The surface covered by the binder, on an OmpR/PhoB-type domain-containing protein from Bradyrhizobium, had two parts. One was the face of a long helix, where a stripe of hydrophobic side chains ran between charged ones. The other was a shorter helix with its neighbouring loops. All structures and binding outcomes described here were predicted by computation, not measured.

Target sequence: MEFVNETKEALVARVGALEQRFVELRNSMRASAALPANWRLTPKERDLFLSLLANDTVTKEMAMLVLYGTEDRPDHSVAMFMSRIRSKTEPHSVKIETINRTGYRLVDRLVWTKTLKLDAVEH

Starting sequence of the 91-residue minibinder: MYLGTREEGDNLVIYLKDSKTGKTLEKLRFDPDSEHAKQMRDFLADFGNPVPINKEVVSEIIDKLKREIGSLSLITTSSIIYLLKKMLKNL

The binder's second and third helices lay along the target's stripe of Leu11, Val15, Leu18, Phe22 and Leu25. Its third strand and third helix met the other patch, around target residues Glu61, Met62, Leu65 and Thr70.

## Trial 1: Lys66→Glu

Predicted binding remained comparable after Lys66→Glu in the second helix. The lysine had rested on the target's Leu18; glutamate kept that contact and added a salt bridge to the target's Arg14. The new pairing may have only repaid the cost of taking its charges out of water. The starting design was retained.

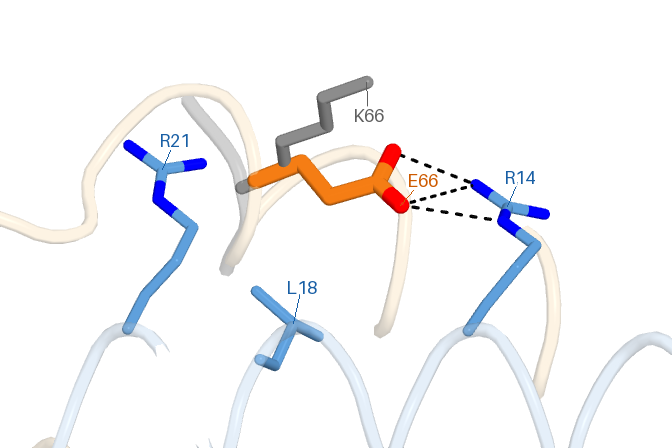
Lys66→Glu, with the old side chain in gray, the new one in orange, and target residues Arg14, Leu18 and Arg21 in blue. Here and below, any dashes link polar atoms that lie close in one sampled model; only those that persist from model to model count as bonds in the text.

## Trial 2: Lys85→Thr

For Lys85→Thr, in the third helix, computed binding went down. Lysine had lain against the target's Val15 and Thr70, forming a hydrogen bond with the latter and a salt bridge with Glu19. Threonine kept only the packing against Thr70, suggesting that length and positive charge were useful here. The mutation was dropped.

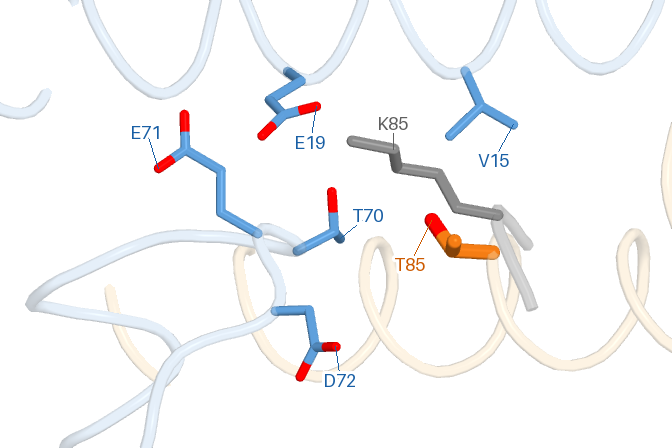
Lys85→Thr among target residues including Val15, Glu19 and Thr70.

## Trial 3: Leu84→Trp

With Leu84→Trp in place in the third helix, modelled binding fell. Leucine had touched the target's Val15, and tryptophan reached Leu11 as well. However, binder residues Ile62 and Ile81 lost their respective contacts with the target's Leu11 and Leu18, so the large ring probably crowded its neighbours. Leucine stayed.

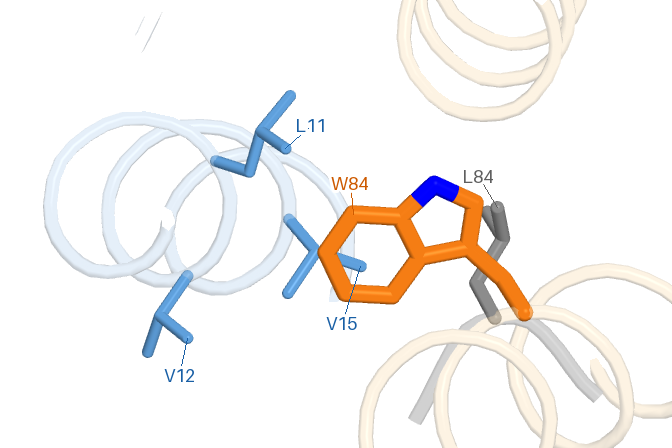
Leu84→Trp beside target residues Leu11, Val12 and Val15.

## Trial 4: Ile81→Glu

With Ile81→Glu, the binder was predicted to hold the target far less firmly. This third-helix isoleucine had spanned both patches, contacting the target's Leu18, Glu19, Phe22 and Thr70. The variant could not be placed reliably on the target, leaving its contacts unknown, and it was set aside. Burying a negative charge beside Glu19 was a plausible cause of the loss.

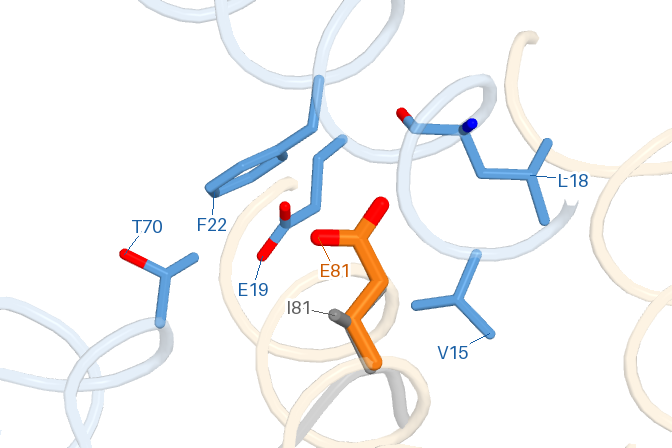
Ile81→Glu with target residues Val15, Leu18, Glu19, Phe22 and Thr70.

## Trial 5: Ile81→Thr

Expected binding worsened with Ile81→Thr, though less than with glutamate. Threonine still met the target's Glu19 and Thr70 but no longer reached Leu18 or Phe22. Together, the two substitutions implied a need for hydrophobic bulk at this position, and isoleucine was kept.

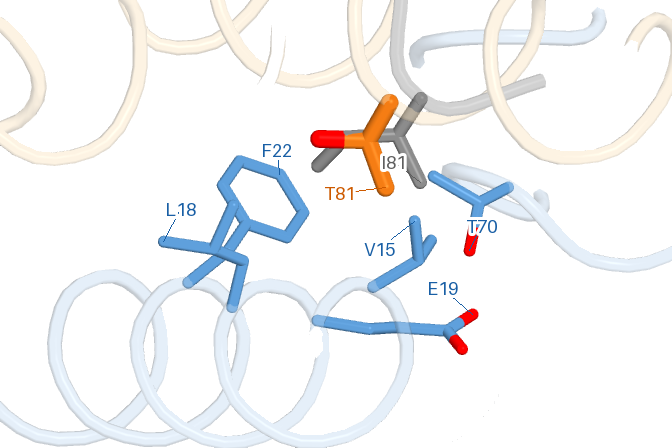
Ile81→Thr with target residues Val15, Leu18, Glu19, Phe22 and Thr70.

## Trial 6: Tyr82→Thr

Predicted binding deteriorated sharply after Tyr82→Thr. From the third helix, tyrosine had covered the target's Leu65 and Thr70, whereas threonine made no lasting contact. Binder residues Leu28, Arg29 and Ile81 also lost interactions, so the ring may have helped seat the wider interface. The mutation was discarded.

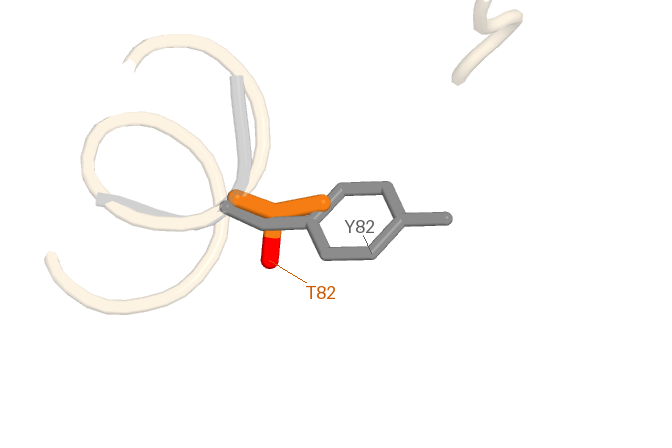
Tyr82→Thr, with the old binder laid onto the new pose and no target residue close enough to be drawn.

## Trial 7: Lys27→His

For Lys27→His, in the third strand, computed binding stayed put. Both side chains only grazed the target's Glu61, and no other contact changed, so lysine itself appeared dispensable. The starting sequence remained the best design so far.

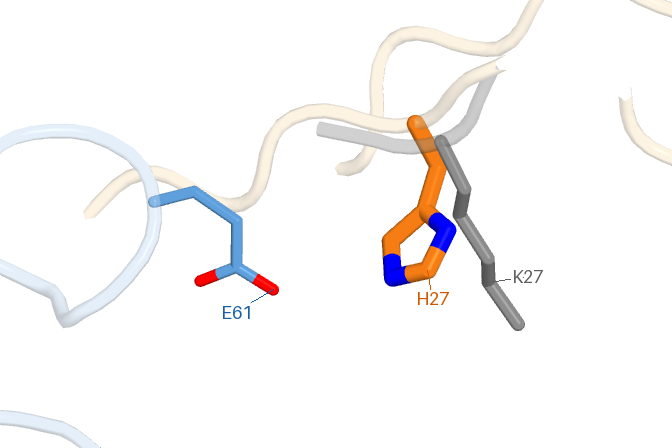
Lys27→His near the target's Glu61.

## Trial 8: Ile62→Asp

With Ile62→Asp in the second helix, modelled binding fell. Isoleucine had nestled among the target's Leu11, Arg14 and Val15. Aspartate formed a salt bridge with Arg14 but gave up both hydrophobic partners, and the binder's Val58 also left Leu11. An ion pair seemed a poor exchange for covering the stripe, and isoleucine stayed.

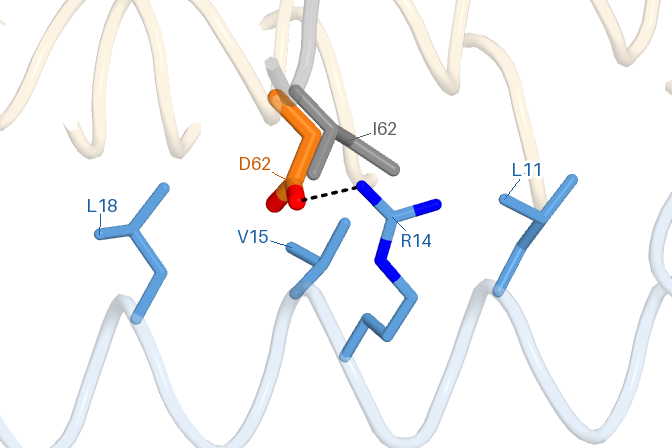
Ile62→Asp with target residues Leu11, Arg14, Val15 and Leu18.

## Trial 9: Ser79→Ala

With Ser79→Ala, the binder was predicted to hold the target more firmly. Either residue only brushed the target's Leu65. Nearby, the binder's Lys85 gained packing against the target's Glu19, while it and the binder's Tyr82 each lost an interaction with the target's Thr70. These shifts did not clearly explain the gain; alanine may have steadied the third helix or better suited a nonpolar neighbour. This variant became the best design so far.

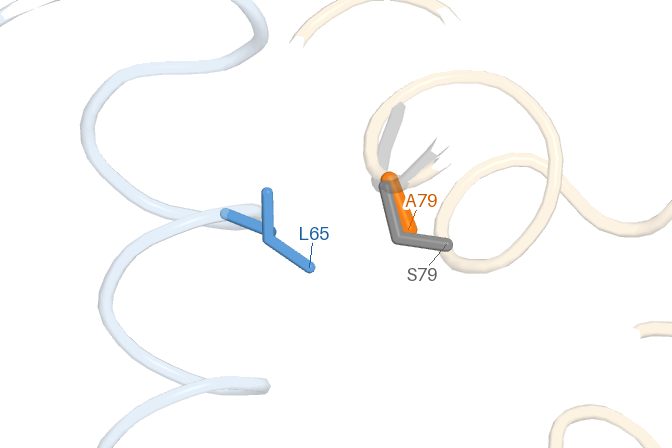
Ser79→Ala near the target's Leu65.

## Trial 10: Lys86→Glu

Expected binding held with Lys86→Glu, made on the Ala79 design. The third-helix lysine had formed a salt bridge with the target's Asp72, and glutamate found no stable partner. That bridge apparently contributed little. The mutation was not carried forward.

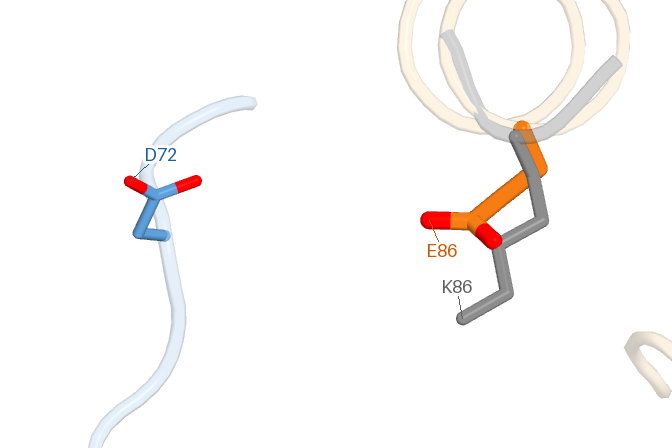
Lys86→Glu near the target's Asp72.

## Trial 11: Ile75→Val

Predicted binding deteriorated after Ile75→Val, early in the third helix. Isoleucine had pressed against the target's Met62 and Val66, but valine, one carbon smaller, merely skimmed Leu65 and Val66. Hydrophobic character seemed insufficient without the reach to fill this space, and isoleucine was retained.

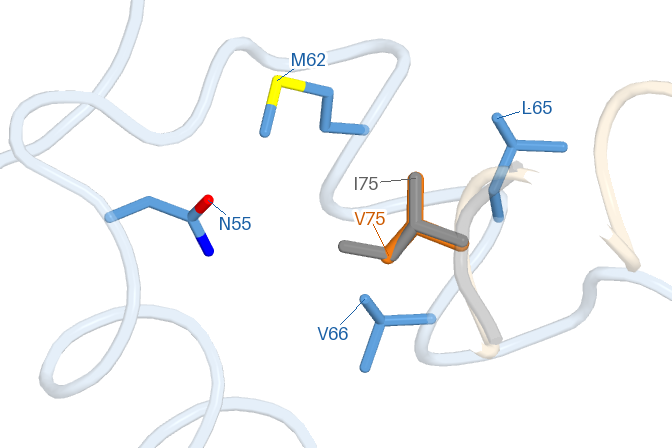
Ile75→Val with target residues Asn55, Met62, Leu65 and Val66.

## Trial 12: Lys27→Glu

For Lys27→Glu, computed binding went down. Like lysine, glutamate had little direct contact with the target's Glu61. Along the strand, however, the binder's Leu28 lost its packing against Glu61, and the binder's Arg29 lost both its salt bridge to that residue and its hydrogen bond to the target's Arg101 backbone. Since histidine had been tolerated, repulsion between acids was a likelier cause than the missing positive charge. Lysine stayed.

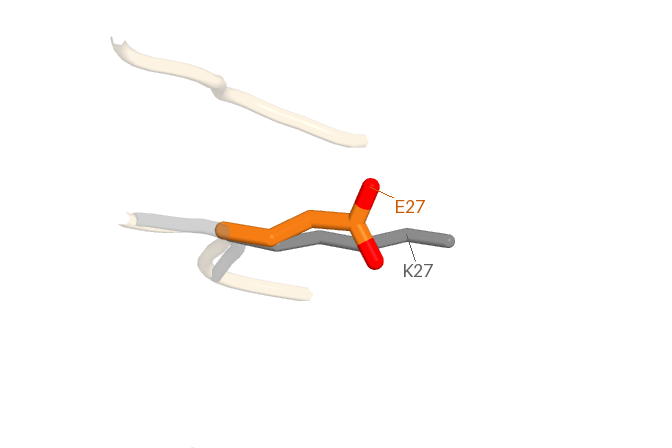
Lys27→Glu, with no target residue close enough to be drawn.

## Trial 13: Lys85→Phe

With Lys85→Phe in place, modelled binding fell. The ring preserved packing against the target's Val15 and Glu19 but could supply neither the salt bridge to Glu19 nor the hydrogen bond to the Thr70 backbone. As with threonine, the loss pointed to the value of lysine's charged tip, and the mutation was dropped.

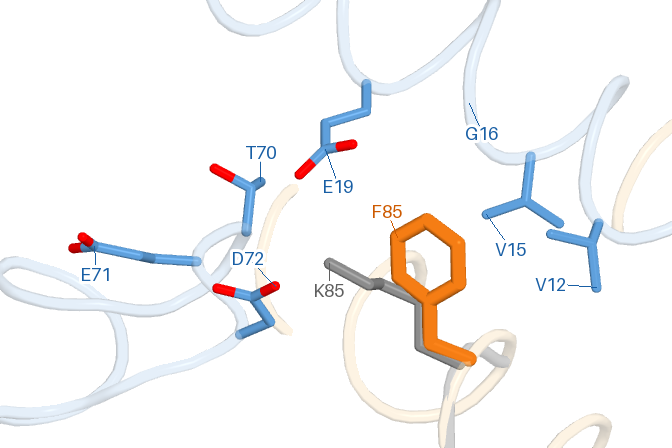
Lys85→Phe among target residues including Val15, Glu19 and Thr70.

## Trial 14: Ala79→Leu

With Ala79→Leu, the binder was predicted to hold the target far less firmly. Leucine made fuller contact with the target's Leu65 than alanine had, but binder residues Arg29 and Asp31 lost interactions with the target's Arg101 and Thr57, respectively. The larger side chain may have wedged the surfaces apart. Alanine was kept.

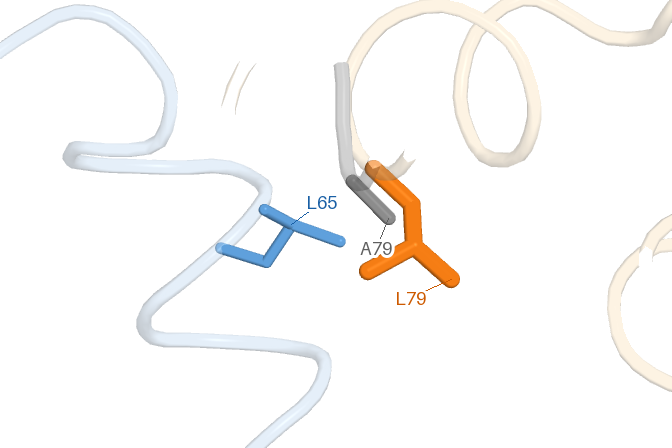
Ala79→Leu beside the target's Leu65.

## Trial 15: Leu88→His

Expected binding held with Leu88→His, near the end of the third helix. Histidine kept leucine's contacts with the target's Val12 and Val15, but lost the one with Leu11 and a backbone hydrogen bond to the target's Lys8. This edge of the interface appeared forgiving. The best design so far was unchanged.

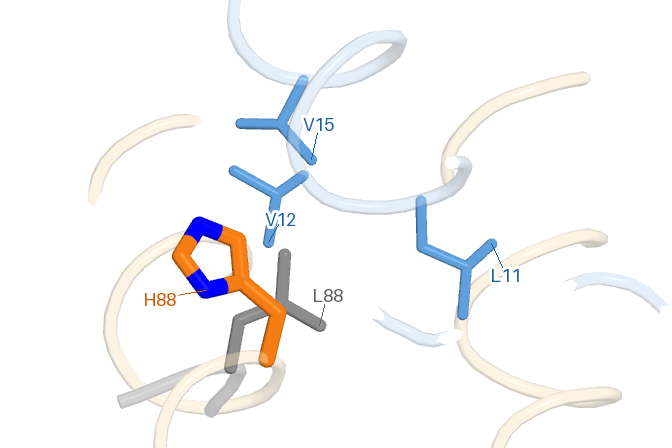
Leu88→His with target residues Leu11, Val12 and Val15.

## Trial 16: His36→Pro

His36→Pro, in the first helix, left the binder's predicted grip no stronger or weaker. Histidine had formed a hydrogen bond with the target's Asn55, which proline scarcely reached, so that bond probably mattered little. The mutation was not adopted.

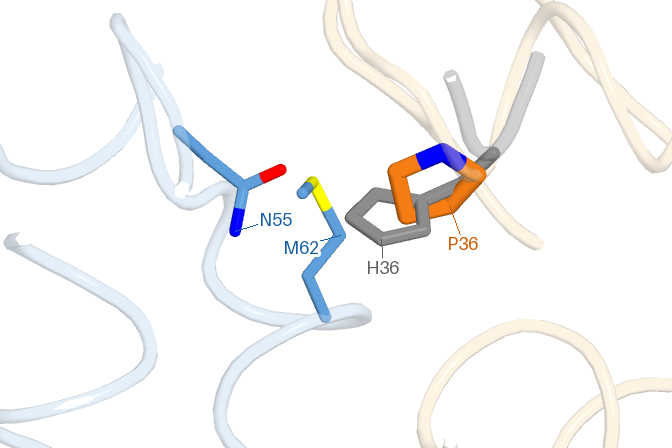
His36→Pro near target residues Asn55 and Met62.

## Trial 17: Leu28→Phe

Predicted binding improved after Leu28→Phe in the third strand. Leucine had leaned on the target's Glu61, and phenylalanine extended to Leu65 as well. Binder residues Ile62, Ala79 and Tyr82 gained packing against the target's Leu18, Leu65 and Thr70, respectively, although the binder's Asp31 lost its packing against the target's Thr57. The ring plausibly completed a hydrophobic cluster around Leu65, and it was kept.

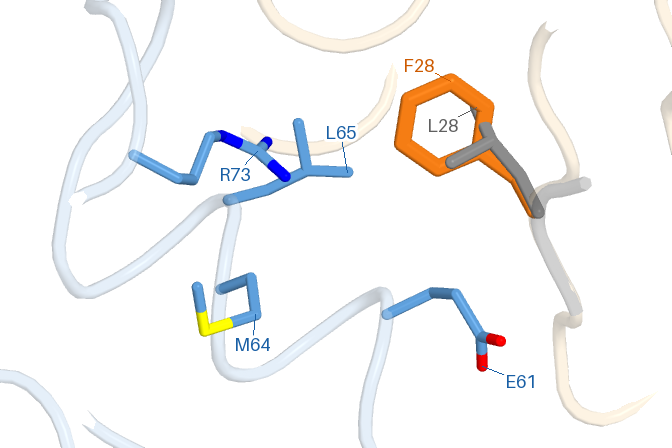
Leu28→Phe with target residues Glu61, Met64, Leu65 and Arg73.

## The resulting design and the target's preferences

The best design overall carried Leu28→Phe/Ser79→Ala and was predicted to bind far better than the start.

Final sequence: MYLGTREEGDNLVIYLKDSKTGKTLEKFRFDPDSEHAKQMRDFLADFGNPVPINKEVVSEIIDKLKREIGSLSLITTSAIIYLLKKMLKNL

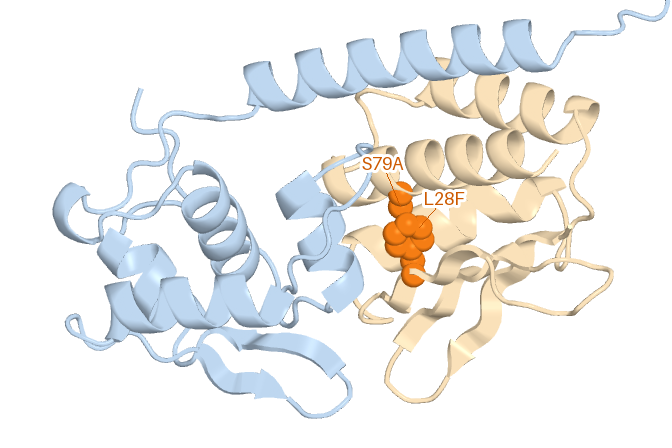
The final complex, with the target in pale blue, the binder in pale orange, and the side chains that differ from the start as orange spheres.

The predictions favored a closely fitted hydrophobic core. On the binder, this meant Ile62 and Ile81 over the target's long helix, Ile75 against the target's Met62 and Val66, and the large ring of Tyr82 beside the target's Thr70. Around the target's Leu65, they favored an aromatic side chain at binder position 28 and a small nonpolar one at 79. Among the charges tested, the binder's Lys85 stood out, paired with the target's Glu19, while binder positions 36, 66, 86 and 88 tolerated the substitutions tried.

The predictions disfavored polar replacements at binder positions 62 and 81, shorter side chains at 75 and 82, added bulk at 79 and 84, loss of the charge at 85, and an acid at 27 near the target's Glu61.